Designing a three-helix binder against an NlpC/P60 cell wall peptidase

The target is the phage cell wall peptidase, NlpC/P60, from Sphingomonadales, and the surface addressed here poses a mixed chemical problem. Greasy and aromatic side chains call for apolar cover, but they lie among exposed glycine backbone, which offers hydrogen bonds and little else to hold, and among lysines and arginines, which favor negative charge. A binder has to satisfy all three at once. No experiment stands behind what follows: the structures are modelled, and every effect on binding is a computed prediction.

The target sequence: MRDAIVAEARSWIGTPFHWEASVKGVGCDCKGLVAGVARALGLTEAESVFARATAYHRSIDAAYLRQGLAALFDQAEEARPGDVLLLRVGGKAQHLAILTEPGRMIHTYGKGPKCVVEVPMGAIWCAAIDSSWAWRTHNVD

The starting binder, a 78-residue minibinder: GINLKELTEEEFEDLLEEVIVREIKRMLPGLTDPDQIEELISWALMDVEYSDPELKTLEDMEDRVDELIDIWVKVASQ

The binder's helix 2 lies at the center of the modelled interface. Its Met46 sits among the target's Val89, His95, Tyr109 and Trp125, with Trp43 and Glu39 further along the same helix. Helix 1 brings Glu13 to the target's Lys111, and helix 3 brings Trp72 and Val75 to the target's Ile124. Each design below is built on the current lead, and only one predicted to bind better replaces it.

The first design carries E39D/I71Y. Glu39 hydrogen-bonds through its side chain to the backbone of the target's Gly122 and also lies against Ile124 and Trp125; Ile71, on helix 3, only grazes Ile124. Predicted effect on affinity, E39D/I71Y: detrimental. Asp39 keeps the Gly122 hydrogen bond but loses Ile124 and Trp125, probably because its side chain is shorter. Tyr71 settles against Ile124, and the binder's Ser42 gains a hydrogen bond to Trp125, without rescuing the design.

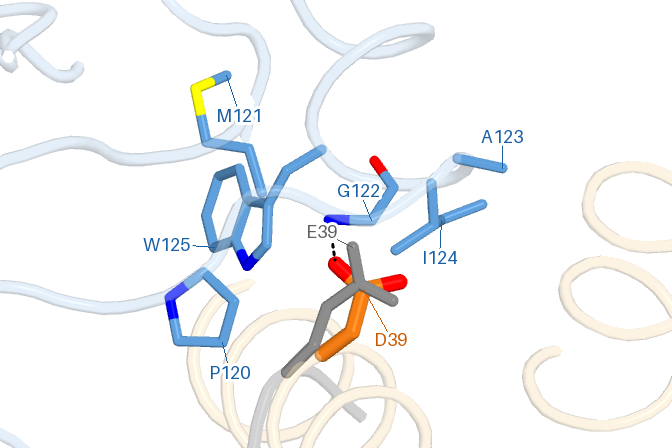
Close-up of E39D, with the old side chain in gray, the new one in orange and target residues including Gly122, Ile124 and Trp125 in blue. Here and below, any dashes link polar atoms that lie close in one sampled model; some don't hold up in repeat predictions, and the text doesn't count them.

Next comes E38I/E39R/E49F/I71V. Glu38 lightly touches the target's Val119 and Pro120, Glu39 and Ile71 make the contacts just described, and Glu49 hydrogen-bonds to Gln94. Binding-wise, the E38I/E39R/E49F/I71V variant is predicted to be strongly impaired. The model offers no pose worth reading, so new contacts cannot be assigned. Reversing the charge at position 39, where an acid had been bonded to Gly122, may contribute.

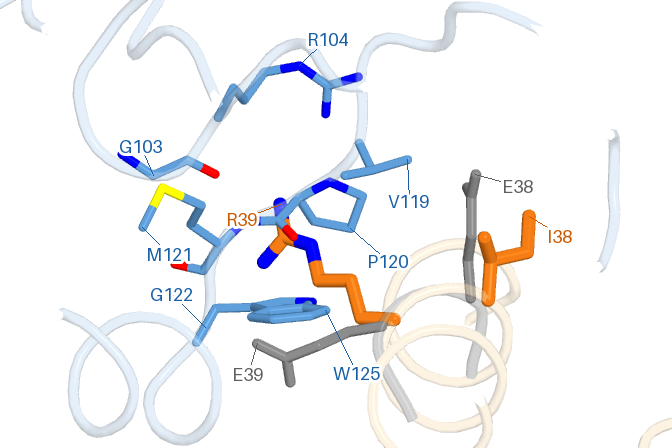
Close-up of E39R and E38I, laid onto the earlier design's pose, near the target's Val119, Pro120, Gly122 and Trp125.

M46S/V48E turns to the middle of helix 2. Met46 fills the space among the target's Val89, His95, Tyr109 and Trp125, while Val48 hydrogen-bonds to Lys111 through its own backbone. For the binder carrying M46S/V48E, the association with the target is predicted to be disfavored relative to the current lead. The modelled complex is too uncertain to show what replaces the old contacts. Serine is small and polar, so it probably covers this greasy patch poorly.

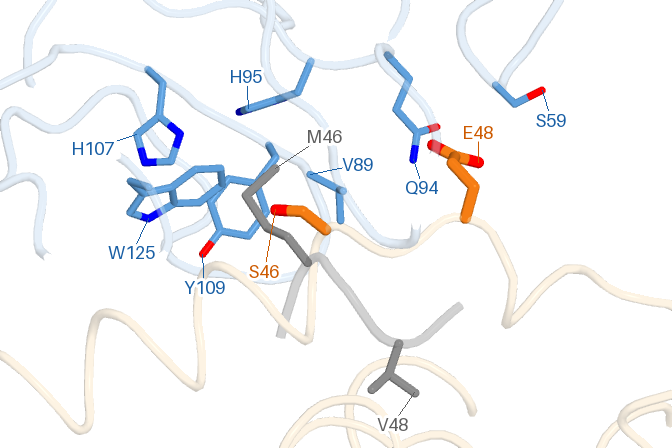
Close-up of M46S and V48E beside the target's Val89, His95, Tyr109 and Trp125.

S42Q/L45F/M46E/D47T changes four helix 2 residues. Ser42 lightly touches the target's Tyr109 and Trp125, Leu45 makes a backbone hydrogen bond to Lys111, Met46 is the apolar plug, and Asp47's side chain hydrogen-bonds to the backbone of Gly90. Predicted effect on affinity, S42Q/L45F/M46E/D47T: strongly detrimental. Again no reliable arrangement emerges. A likely factor is the charge that M46E places among apolar and aromatic neighbors, though the four substitutions are not separated.

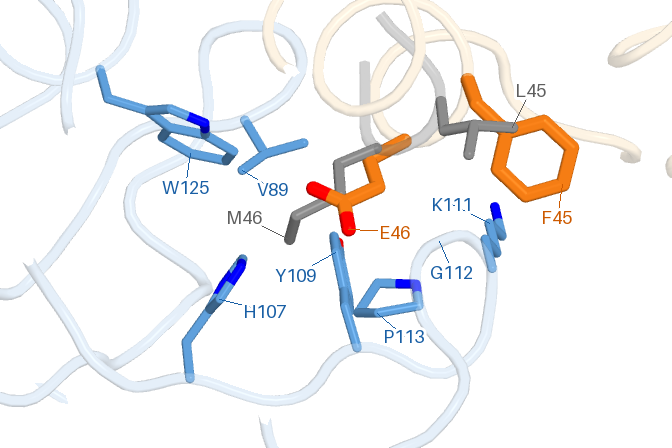
Close-up of M46E and L45F near the target's Val89, Tyr109, Lys111 and Trp125.

L45S/V48W alters two residues whose backbones both hydrogen-bond to the target's Lys111. Binding-wise, the L45S/V48W variant is expected to be much impaired. The model does not settle on a dependable pose. Since the original hydrogen bonds come from the backbone, which these substitutions leave in place, the contacts alone do not explain the size of the loss.

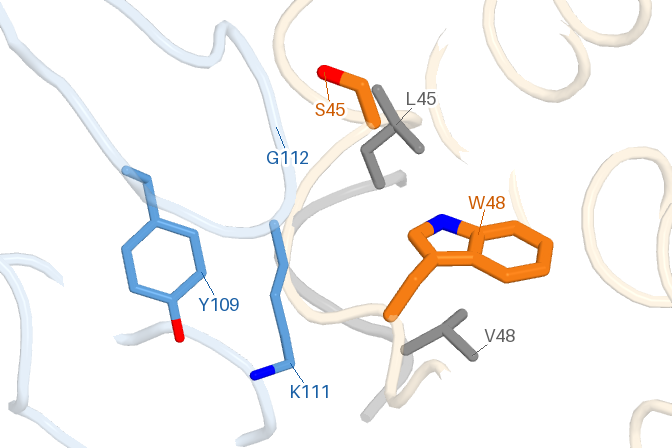
Close-up of L45S and V48W around the target's Tyr109, Lys111 and Gly112.

W43Y/M46S pairs two apolar positions. Trp43 covers the target's Ile124 and Trp125, and Met46 occupies the neighboring patch from Val89 to Trp125. For the binder carrying W43Y/M46S, the association with the target is predicted to be strongly disfavored relative to the current lead. No contacts can be assigned with confidence. Both replacements are smaller and more polar, so lost apolar cover is a reasonable inference.

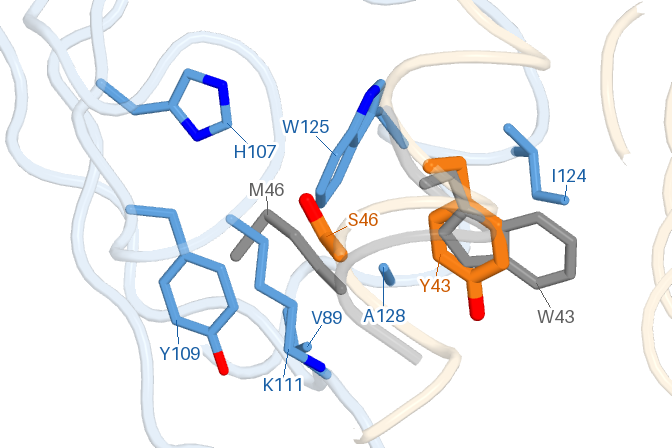
Close-up of M46S and W43Y near the target's Val89, Tyr109, Ile124 and Trp125.

S42A/P53E combines a helix 2 residue, Ser42, which lightly touches the target's Tyr109 and Trp125, with a loop residue, Pro53, which has no steady contact. Predicted effect on affinity, S42A/P53E: beneficial, by a large margin. Ala42 now rests against Tyr109, where a small apolar side chain plausibly suits the ring. Tyr50 gains contact with Val89 and Gln94, plus a backbone hydrogen bond to Gln94, while the backbone bonds from Leu45 and Val48 to Lys111 disappear. Glu53 still touches nothing, and the two effects are not separated. Both substitutions are carried forward in the new current lead.

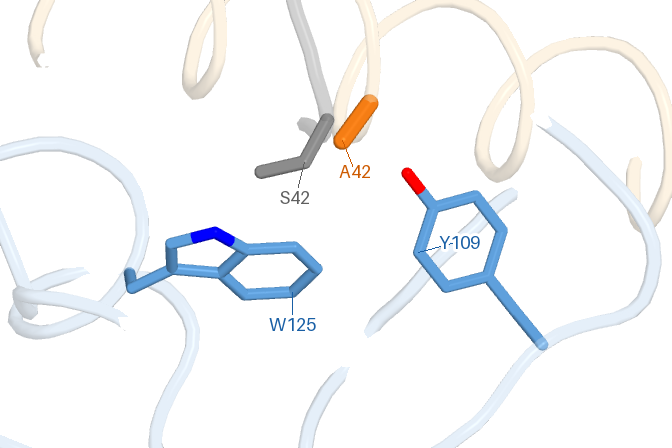
Close-up of S42A beside the target's Tyr109 and Trp125.

On that background comes E13W/A42M/W43I/S51Y. Glu13 lies against the target's Lys111, Ala42 against Tyr109, Trp43 against Ile124 and Trp125, and Ser51 just reaches Gly90. Binding-wise, the E13W/A42M/W43I/S51Y variant is predicted to be strongly impaired. The binder shifts. Trp13 and Ile43 keep their partners, Met42 moves to Trp125, and Tyr51 loses Gly90. Glu39 gains side-chain hydrogen bonds to the backbone of Ile124 and Trp125, and Asp47 now touches Gly90, but Glu9 loses its salt bridge with Arg58 and Tyr50 loses Val89 and its hydrogen bond to Gln94. The bulkier residue at 42 may help to force the shift.

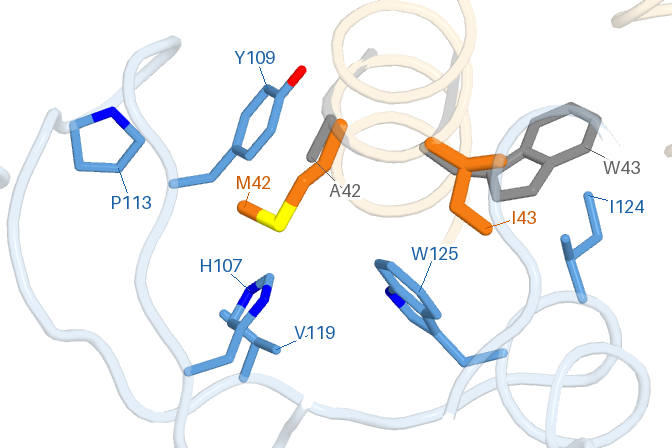
Close-up of W43I and A42M near the target's Tyr109, Ile124 and Trp125.

E13Q/L45Q changes two residues that both lie against the target's Lys111. For the binder carrying E13Q/L45Q, the association with the target is predicted to be strongly disfavored relative to the current lead. Both glutamines stay against Lys111, and Gln45 even adds a backbone hydrogen bond to it, so the contact pattern does not account for the drop. Losing Glu13's negative charge opposite a lysine is one possible cause.

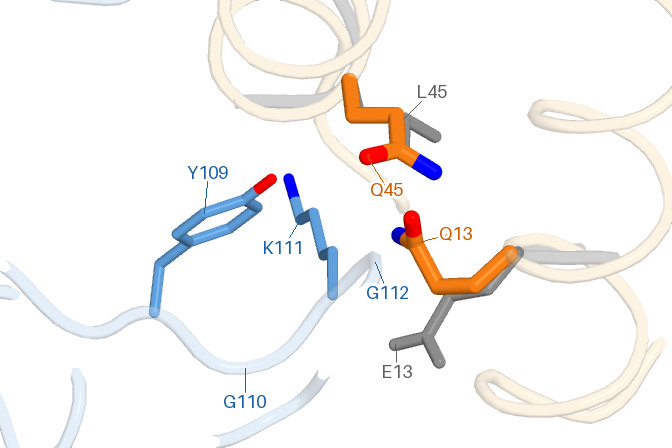
Close-up of L45Q and E13Q around the target's Tyr109, Gly110, Lys111 and Gly112.

E9A/E39D/Y50W/D52Y touches four contacting residues. Glu9 forms a salt bridge with the target's Arg58 and Asp52 one with Lys92; Glu39 holds Gly122, Ile124 and Trp125; Tyr50 meets Val89 and Gln94. Predicted effect on affinity, E9A/E39D/Y50W/D52Y: strongly detrimental. The resulting pose is too doubtful to interpret. Removing Asp52's charge opposite Lys92 probably costs something, but its share is unknown.

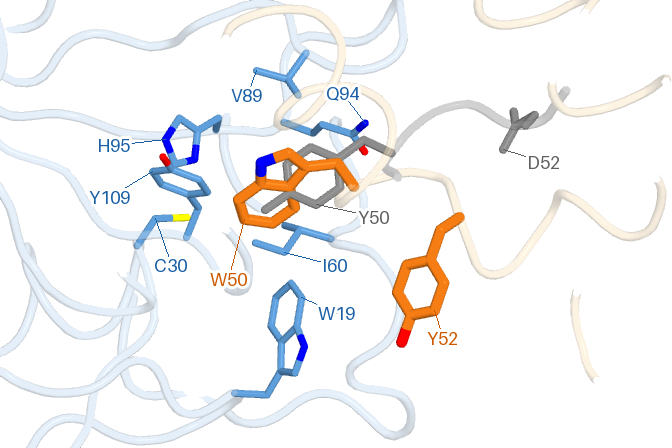
Close-up of Y50W and D52Y near the target's Trp19, Val89, Gln94 and Tyr109.

A42F/M46I/Y50D/V75R spans helices 2 and 3. Ala42 touches the target's Tyr109, Met46 fills the Val89 to Trp125 patch, Tyr50 contacts Val89 and Gln94, and Val75 lies against Ala123 and Ile124. Binding-wise, the A42F/M46I/Y50D/V75R variant is expected to be greatly impaired. The model cannot place it convincingly. An arginine at 75 would put charge against an apolar surface, a plausible contributor among four.

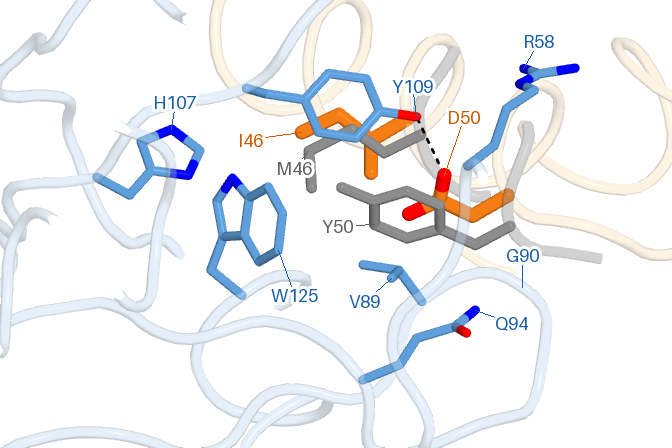
Close-up of Y50D and M46I near the target's Val89, Gln94, Tyr109 and Trp125.

D47E/E49I adjusts the far part of helix 2. Asp47's side chain hydrogen-bonds to the backbone of the target's Gly90, and Glu49 now only brushes Lys111. For the binder carrying D47E/E49I, the association with the target is predicted to be favored over the current lead. Glu47 keeps the Gly90 bond and adds contact with Val89, plausibly thanks to its longer side chain. Ile49 lightly touches Arg58 and Lys111, and the binder's Glu17 gains a salt bridge with Lys111. Both substitutions are carried forward together, their separate contributions unresolved.

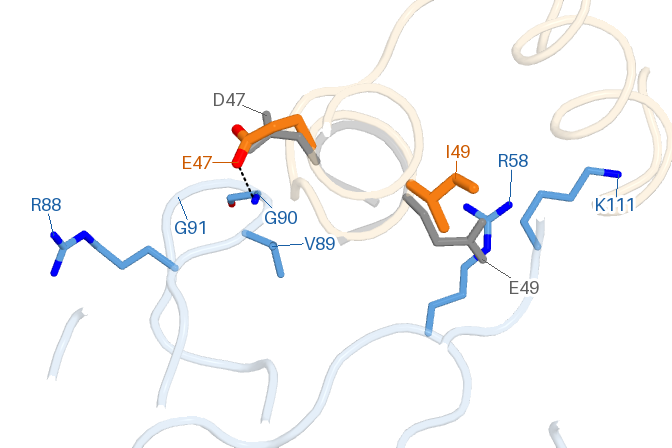
Close-up of D47E and E49I near the target's Arg58, Val89, Gly90 and Lys111.

S51Q/W72L pairs the loop residue Ser51, which grazes the target's Gly90, with Trp72 on helix 3, which covers Ile124. Predicted effect on affinity, S51Q/W72L: strongly detrimental. Gln51 still grazes Gly90 and Leu72 still reaches Ile124, but Val75 loses both Ala123 and Ile124. New contact from Leu40 to Ile124 and a hydrogen bond from Glu39's side chain to the backbone of Trp125 do not compensate. Leucine's smaller surface may leave this edge less well covered.

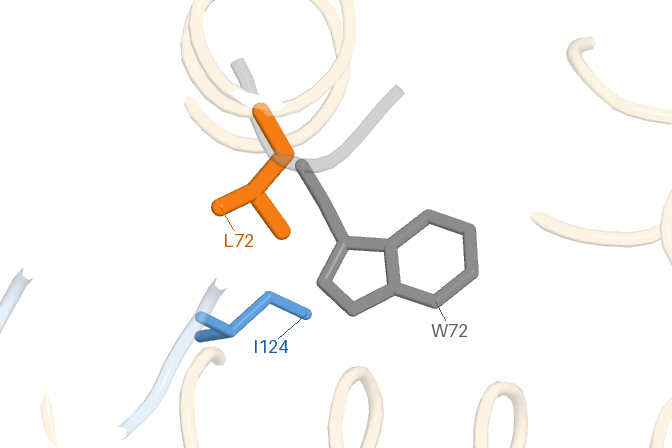
Close-up of W72L beside the target's Ile124.

E9W/S51L changes two residues at the margin: Glu9 lightly touches the target's Arg58, and Ser51 lightly touches Gly90. Binding-wise, the E9W/S51L variant is predicted to be impaired. Trp9 loses Arg58, while Leu51 keeps its light touch on Gly90. Glu17's salt bridge and Leu45's contact, both with Lys111, are also lost. Those losses fit the decline, but the contacts do not show how the substitutions cause them.

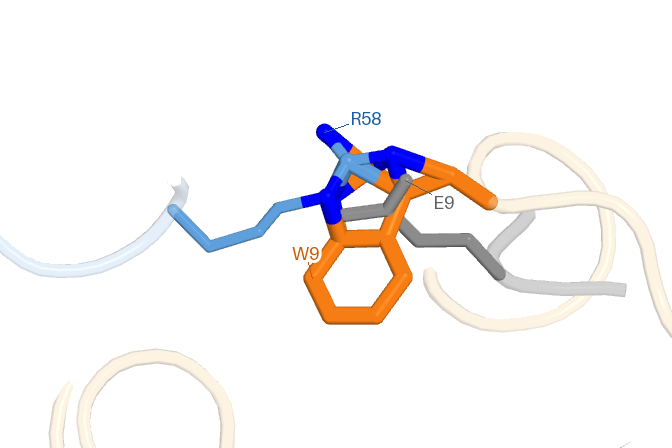
Close-up of E9W near the target's Arg58.

E9I/E38H revisits Glu9, with its slight touch on the target's Arg58, and adds Glu38, which has no steady contact in the current lead. For the binder carrying E9I/E38H, the association with the target is predicted to be about on par with the current lead. Ile9 no longer touches Arg58, and His38 touches nothing. There was probably little contact to lose. The current lead stays as it was.

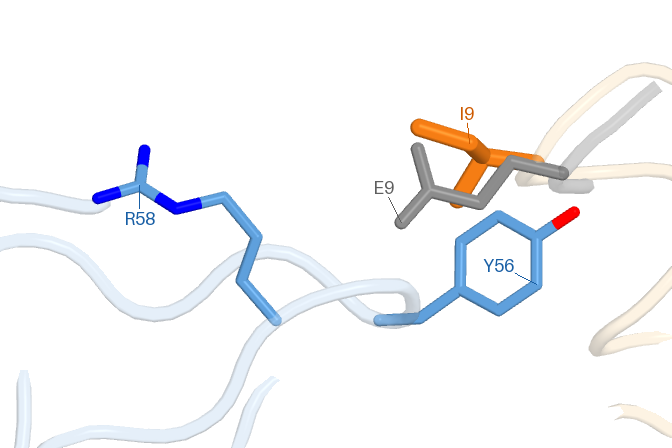
Close-up of E9I near the target's Tyr56 and Arg58.

V21I/A44S/L45Y/D60E involves only one residue at the interface: Leu45, which lies against the target's Lys111. Val21, Ala44 and Asp60 have no steady contact. Predicted effect on affinity, V21I/A44S/L45Y/D60E: beneficial. Tyr45 spreads over Tyr109, Gly110 and Lys111, plausibly because its aromatic side chain is larger. Glu17 exchanges its salt bridge with Lys111 for a side-chain hydrogen bond to the backbone of Gly112. The other three still touch nothing, but their influence is not isolated. All four are carried forward in the new current lead.

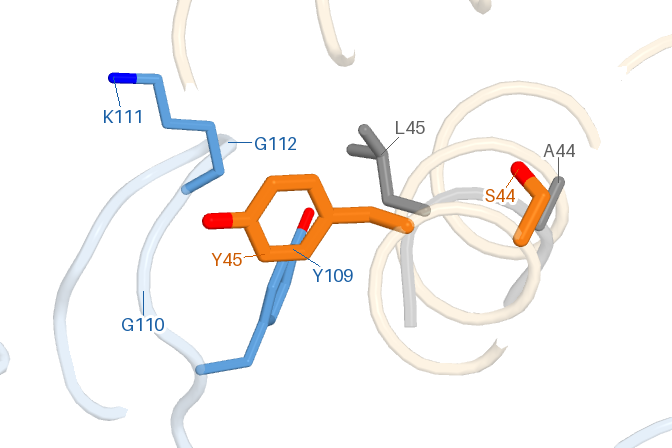
Close-up of L45Y and A44S near the target's Tyr109, Gly110, Lys111 and Gly112.

E9D/E13I/D35E/E47K is built on that background. Glu9 has no steady contact, Glu13 grazes the target's Lys111, Asp35 lies against Pro120, and Glu47 touches Val89 while its side chain hydrogen-bonds to the backbone of Gly90. Binding-wise, the E9D/E13I/D35E/E47K variant is predicted to be strongly impaired. No trustworthy pose results. Replacing an acid with a base at 47, on a surface already rich in positive charge, is a likely contributor.

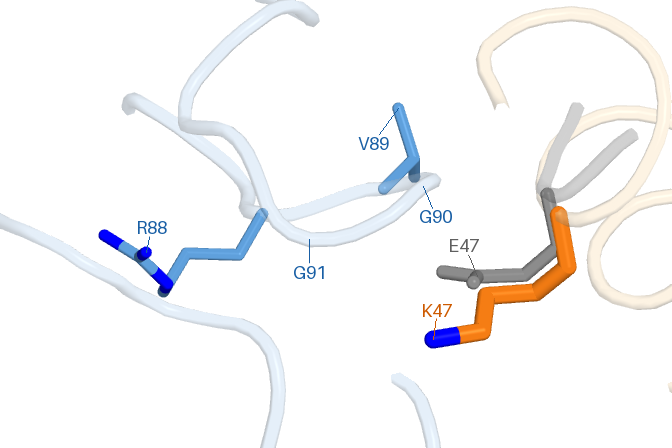
Close-up of E47K near the target's Arg88, Val89, Gly90 and Gly91.

The best design overall is therefore the one completed by V21I/A44S/L45Y/D60E, which also carries S42A/P53E and D47E/E49I. It is predicted to bind far better than the starting binder, and its interface is modelled with confidence.

The best binder: GINLKELTEEEFEDLLEEVIIREIKRMLPGLTDPDQIEELIAWSYMEVIYSDEELKTLEEMEDRVDELIDIWVKVASQ

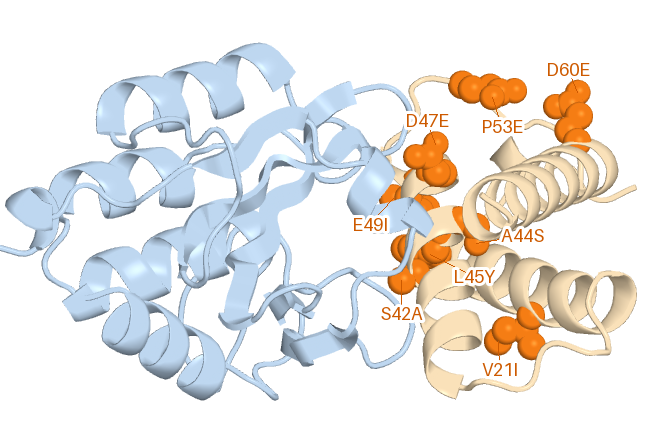
The whole complex, with the target in pale blue, the binder in pale orange, and the side chains changed from the start (V21I, S42A, A44S, L45Y, D47E, E49I, P53E and D60E) as orange spheres.

What the predictions favor is a binder that matches each part of this mixed surface. The apolar core wants Met46 and Trp43 on helix 2 against the target's Val89, Tyr109, Ile124 and Trp125, supported by Trp72 and Val75 on helix 3. Every replacement tried at these four positions accompanies a predicted loss, though always alongside other substitutions. Position 42 appears to want a small residue: alanine is in the best design, whereas glutamine, methionine and phenylalanine all appear in designs predicted to be much worse. At 45, tyrosine looks best for covering Tyr109, Gly110 and Lys111; phenylalanine failed only in company with M46E and other changes, so it has not had a fair test.

Acids suit the glycine backbone and the basic residues. Glutamate is favored at 39 for Gly122 and at 47 for Gly90, with aspartate a weaker choice in the designs tried, and threonine or lysine at 47 belonging to designs that lose heavily. Glu13 near Lys111 and Asp52 opposite Lys92 also look worth keeping, as does Tyr50 beside Val89 and Gln94. Position 9 is more forgiving, since isoleucine there is predicted to cost almost nothing in the design that carries it. The predictions advise against polar or charged residues in the apolar core, bulk at 42, and the loss of acids that face lysine or the glycine backbone. Because most substitutions were made in groups, these are preferences to test one at a time, not settled rules.